Scientist: The starting design is a 63-residue minibinder against a DUF1330 domain-containing protein from Emcibacter.

Target: MYVFPTDKQIEEFTARDPDLPMLMVNLVRFRENAFYPDGSRFTPCSGQTAFEERYAGPASQIAEAMGARLVIGEAVRQIFVGPEDEKWHRFYLLYYPETRIFLDLLVMPEFLDLSVHRTAGSLDARMIICDGPDVPNGLIKDFRP

Starting binder: MSEEVAEMVREFLEEFGISEDDPHVEIIADVFEELADDDADFDKDELRRALILRFFRAQRDWA

Structure prediction before any mutation:
């Protein structure tokens, strides 16, 4: 179960040229019930509600205002190849015209305030960095939402 | 915390629209103080990296 990067993963990522475009592949497996350790500040909800309504909706508005885009997001229907007990609920493909946008989000208190809901709703996650479009002109634009 | 470091923190809070009452201010102030102790003239990349590390550690410990 992985929800956070390690210090080593952070060090490698923060060494990236901030001007490079970036595609991020996201997988998330929701908790059945959101878990808030202090429990006192937030009404109980499902993991999906915490992740999608309390975190992803508002977080996407902040990110989009800074130039990021949701390329596509889908429910995961089946893991056709993988361990039989592997499970994902949601897939998101995010595009950052500059890596700097995500680096800045990671130090923005408004965005950080929302991340408690991502943590509360997530049982397992992957955040996978790609260097952005590696295809001829036009293909990424044709696939845009 | 020195007045110089305190002013740097206030300028950062103002630039990002952060209230002085924000719970994140303590972590931000701690990072500024640590960087100032190690290198009197740290840059934005060092600051951002240190903040990202501290914020992820805080999130992990919260969970």
């Amino acid at each position: 179960m992985y929800v956070f990067p390690t210090d080593k993963q952070i060090e490698e990522f923060t060494a990236r040229d901030p001007d490079l475009p970036m595609l991020m592949v996201n997988l998330v497996r929701f908790r059945e019930n959101a878990f808030y350790p202090d429990g006192s500040r937030f009404t109980p909800c499902s993991g999906q509600t915490a992740f999608e309504e309390r975190y992803a909706g508002p977080a996407s508005q902040i990110a989009e205002a800074m130039g990021a885009r949701l390329v596509i997001g889908e429910a995961v229907r089946q893991i056709f190849v993988g361990p039989e007990d592997e499970k994902w609920h949601r897939f998101y493909l995010l595009y950052y015209p500059e890596t700097r946008i995500f680096l800045d989000l990671l130090v923005m208190p408004e965005f950080l305030d929302l991340s408690v809901h991502r943590t509360a709703g997530s049982l397992d996650a992957r955040m996978i960095i790609c260097d952005g479009p590696d295809v001829p002109n036009g293909l990424i634009k044709d696939f845009r939402p | 915390m020195s007045e110089e470091v305190a002013e740097m923190v206030r300028e950062f809070l103002e630039e990002f629209g952060i209230s002085e009452d924000d719970p994140h201010v303590e972590i931000i102030a701690d990072v500024f103080e640590e960087l100032a102790d190690d290198d009197a003239d740290f840059d934005k990349d060092e600051l951002r990296r240190a903040l990202i590390l501290r914020f992820f550690r805080a999130q992990r410990d919260w969970a």

How does it sit?

Colleague: Mostly on its third helix. Binder residues I52, F55 and F56 cover a hydrophobic patch that includes the target's I10, L103, L106, V107 and L112. Binder R48 and R57 form salt bridges with target D104 and D7, while binder I18 and H24 meet target P109. All structures and outcomes here are computed, with effects on binding inferred from modelled complexes and never measured.

Scientist: The first trial makes L51Y and R57K. L51 touches the target's V107, and R57 pairs with its D7. Do these changes do anything to binding?

Colleague: Yes, they are predicted to weaken it greatly, so neither is kept. Y51 reaches target V107 and L112, but K57 has no lasting contact, and binder F55 loses V107. The missing salt bridge and crowding by tyrosine are both plausible causes.

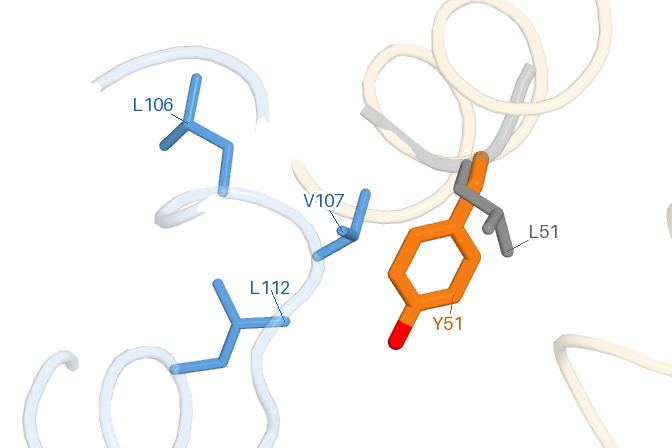
L51Y beside target L106, V107 and L112, with the old side chain gray, the new one orange and target residues blue. Each close-up shows one of several predicted models, with close polar atoms joined by dashes; the text follows the consensus of the predictions, so the two can differ.

Scientist: R49 hydrogen-bonds to target T14, and L53 lies against target D7 and I10. Are R49S and L53D together deleterious?

Colleague: Yes, predicted binding falls, and the starting design stays. S49 still touches T14, without the hydrogen bond. D53 puts a negative charge near D7, and binder R57's salt bridge disappears, so repulsion probably contributes.

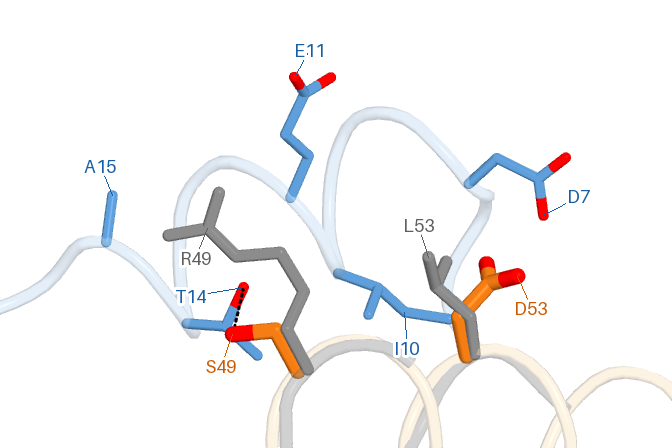
L53D and R49S with target D7, I10, E11 and T14.

Scientist: Take L53F with R57P, replacing the leucine on target D7 and I10 and the arginine paired with D7. What is the impact on binding strength?

Colleague: It is predicted to decrease sharply, and the pair is dropped. The binder has no reliable placement, so there are no new contacts to read. Proline likely disrupts the third helix, though phenylalanine may also fit poorly.

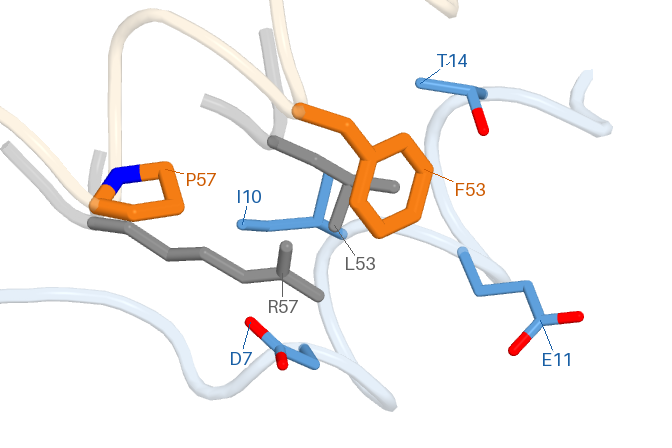
L53F and R57P near target D7, I10, E11 and T14.

Scientist: R49 bonds to target T14, and I52 nestles among target I10, L103, L106 and V107. Would R49F with I52Y give a stronger or weaker binder?

Colleague: Much weaker, by prediction, so both are discarded. How this variant sits is uncertain. Two bulky rings may be hard to accommodate, and tyrosine would bring a hydroxyl into greasy surroundings.

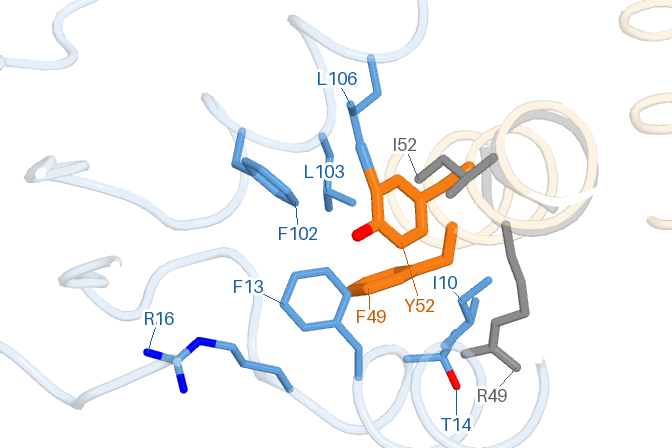
I52Y and R49F with target I10, F13, T14, L103 and L106.

Scientist: H24 touches target P109 and L112, while W62 lies against target Y36, P37, V116 and T119. Do H24R and W62A affect binding?

Colleague: Yes, they strengthen predicted binding, and both enter the running best. R24 keeps the histidine's contacts and adds a salt bridge to target D113, while A62 makes no steady contact. Binder I52 trades target I10 and V107 for T14, and R49 loses its hydrogen bond. The new charge pair is a plausible source of the gain, but neither change is tested alone.

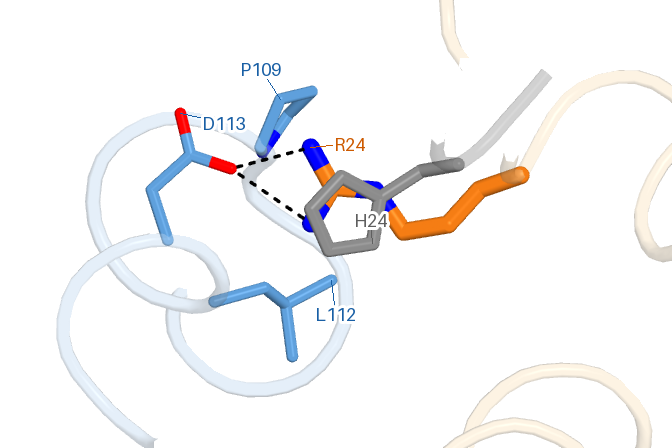
H24R with target P109, L112 and D113.

Scientist: F55 covers target V107 and L112, and F56 covers target P5, I10 and L106. Is making F55M and F56M deleterious?

Colleague: Yes, deleterious in the model, so the phenylalanines stay. M55 loses V107 and M56 loses L106, although binder Q59 gains a hydrogen bond to target S115. Flexible methionines probably cover this patch less fully than rings.

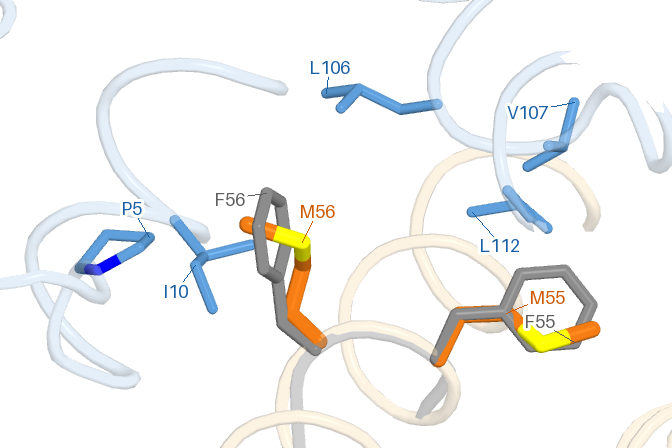
F56M and F55M against target P5, I10, L106, V107 and L112.

Scientist: In the running best, R60 touches target F4, hydrogen-bonds to P5's backbone and pairs with D7. Binder A63 also touches F4. What impact do R60V and A63N have?

Colleague: Predicted binding strength decreases, and neither is carried forward. V60 retains only F4, and N63 meets target T119 instead of F4. Valine cannot supply arginine's hydrogen bond or salt bridge, which likely matters.

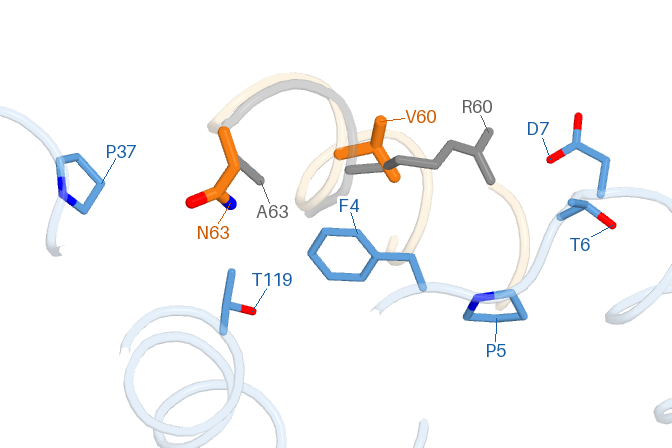
R60V and A63N with target F4, P5, D7 and T119.

Scientist: I18 touches target P109, and I52 now meets target T14, L103 and L106. With I18F and I52F, is the binder stronger or weaker?

Colleague: Weaker, as modelled, so the running best holds. Yet F18 adds target V107 and L112, and F52 adds target I10, F13 and F102. Binder L53 loses target D7, but the contacts don't really explain the decline. Touching more residues need not mean fitting better.

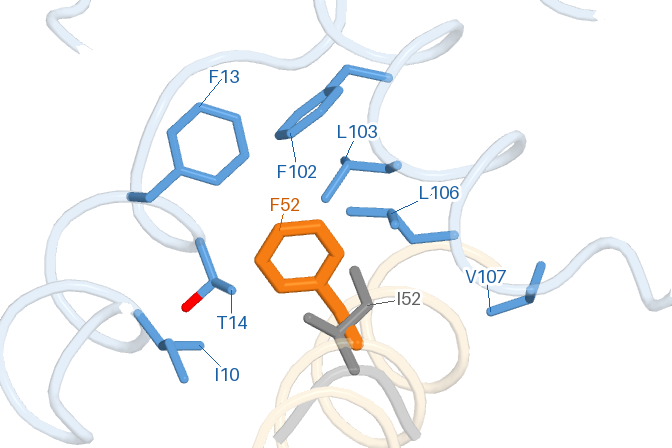
I52F among target I10, F13, T14, F102, L103 and L106.

Scientist: What about I52V and F56Y? The isoleucine sits on target T14, L103 and L106, the phenylalanine on target P5, I10 and L106. Does binding change?

Colleague: Yes, it is expected to weaken, and the pair is set aside. Y56 preserves the ring's contacts, whereas V52 no longer reaches L103. That suggests valine leaves part of the site unfilled.

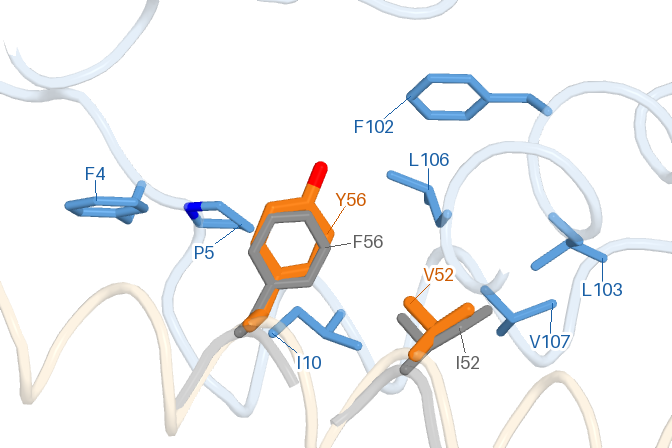
I52V and F56Y with target P5, I10, L103 and L106.

Scientist: R24 pairs with target D113 and touches P109 and L112, while I52 rests on target T14, L103 and L106. Are R24A and I52D deleterious?

Colleague: Yes, severely so in the prediction, and both are rejected. No dependable binding arrangement emerges. Alanine cannot form the salt bridge, and burying aspartate against leucines should be costly, but their shares can't be separated.

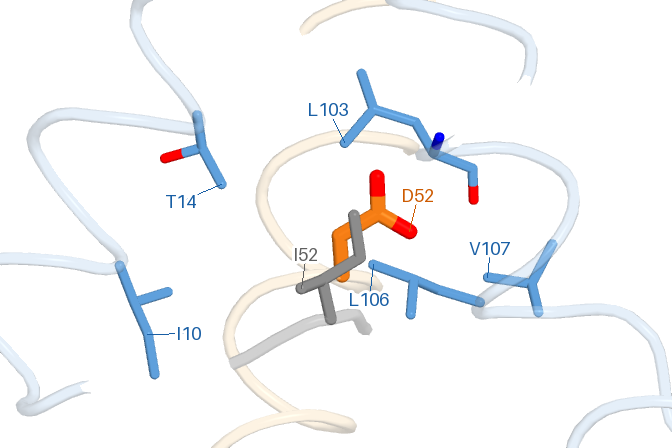
I52D facing target I10, T14, L103, L106 and V107.

Scientist: F56 lies on target P5, I10 and L106, and Q59 touches target F4. How do F56M and Q59I affect binding strength?

Colleague: It is predicted to be about unchanged, so the running best remains. M56 loses P5, while I59 keeps F4 and adds target S115. Either methionine is tolerated or isoleucine compensates. If the former, F55M probably drove the loss in the double-methionine trial.

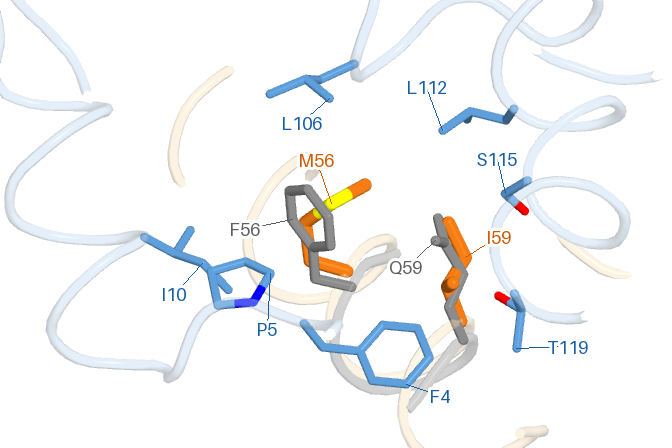
F56M and Q59I with target F4, P5, I10, L106 and S115.

Scientist: D22 only grazes target P109, and I52 contacts target T14, L103 and L106. Would you call D22V with I52T stronger or weaker?

Colleague: Weaker in the model, and it isn't kept. V22 has no consistent partner, and T52 gains target I10 but loses L103. Binder I18 also leaves P109, as other contacts shift nearby. Threonine may be too small and polar here, though the loop change could contribute.

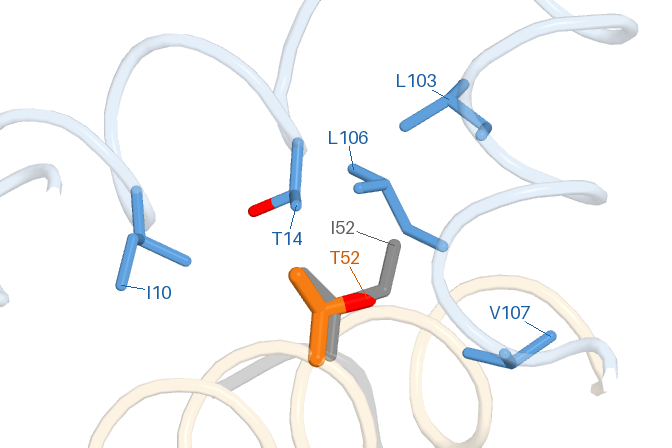
I52T with target I10, T14, L103 and L106.

Scientist: R49 rests against target T14, and A63 against target F4. Do R49Q and A63N do anything?

Colleague: Not really; the predicted effect is neutral, and neither is adopted. Q49 keeps T14, and N63 touches both F4 and target T119. Position 49 apparently needs no charge. Asparagine's tolerance here also points to R60V as the likelier cause of that earlier decline.

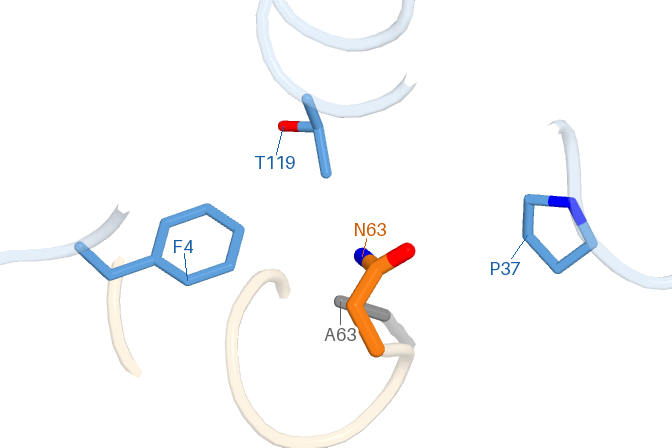
A63N near target F4, P37 and T119.

Scientist: F55 spans target V107 and L112, and A63 touches target F4. Are F55H and A63G deleterious?

Colleague: Yes, the computed loss is large, so both are dropped. H55 keeps only L112, G63 has no stable contact, and binder I52 loses target T14 and L103. Histidine is probably too polar for this patch, and like methionine here, it gives up V107.

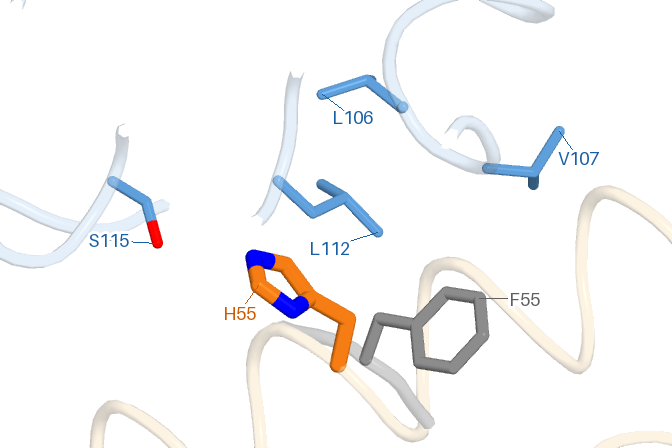
F55H beside target L106, V107, L112 and S115.

Scientist: F16, in the first helix, has no steady target contact, and I18, in the following loop, touches target P109. What is the impact of F16Y and I18Y?

Colleague: Predicted binding strength increases greatly, and both join the running best. Y16 lies against target V107 and M108. Y18 keeps P109 and hydrogen-bonds to V107's backbone, a bond F18 did not make. The tyrosines likely extend the interface by combining ring contact with polar anchoring, though neither can take sole credit.

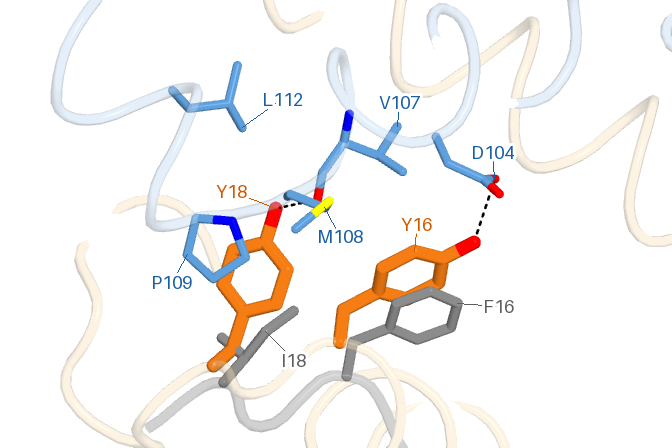
F16Y and I18Y with target D104, V107, M108, P109 and L112.

Scientist: F56 covers target P5, I10 and L106, and A63 touches target F4. Would F56Y with A63G be stronger or weaker?

Colleague: Neither; predicted binding is comparable, so the running best stands. Y56 keeps those contacts and adds F4, which G63 loses. Both changes seem tolerated, pointing to I52V and F55H as the likelier sources of the earlier losses.

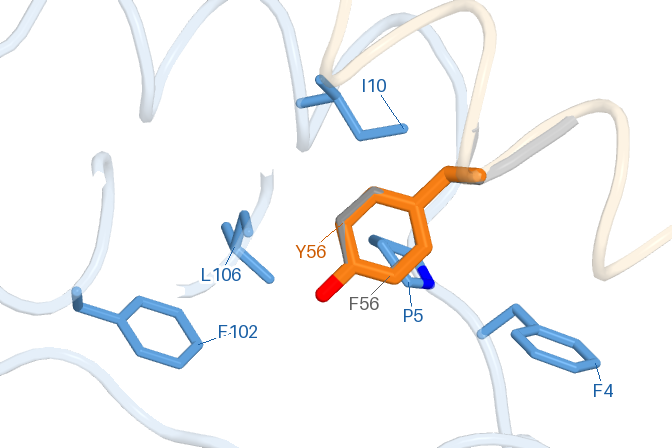
F56Y with target F4, P5, I10, F102 and L106.

Scientist: Which design comes out best overall?

Colleague: The one carrying F16Y, I18Y, H24R and W62A. It is predicted to bind far better than the start, with a confidently modelled interface.

Final binder: MSEEVAEMVREFLEEYGYSEDDPRVEIIADVFEELADDDADFDKDELRRALILRFFRAQRDAA

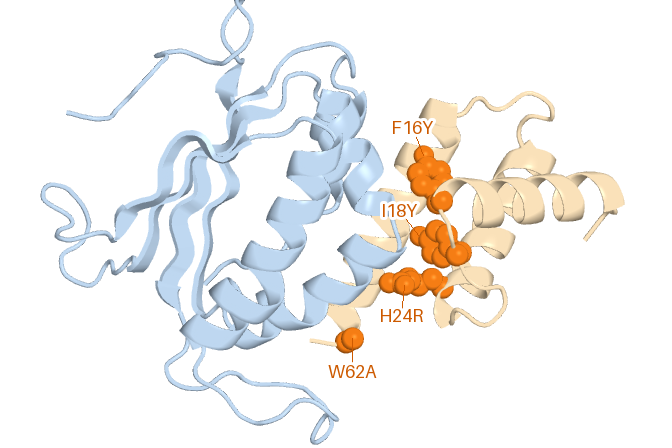
The final complex, with the target pale blue, the binder pale orange and side chains that differ from the start as orange spheres.

Scientist: So what does this target want from a binder?

Colleague: The predictions favor a hydrophobic core on an intact third helix: isoleucine at binder position 52 against target L103 and L106, phenylalanine at 55 over V107 and L112, and a large side chain at 56, where phenylalanine, tyrosine and perhaps methionine serve. Leucines at 51 and 53 flank it.

Around that core, they favor tyrosines at binder positions 16 and 18 along target V107 to P109, and arginines facing target aspartates: R24 with D113, R57 and R60 with D7, and the untested R48 with D104. Binder positions 49 and 63 look more forgiving, and W62 appears dispensable.

They disfavor proline within that helix, negative charge near target D7, smaller or polar residues at 55, and larger, smaller or polar replacements at 52. Because every trial pairs two changes, each single-position preference remains an inference.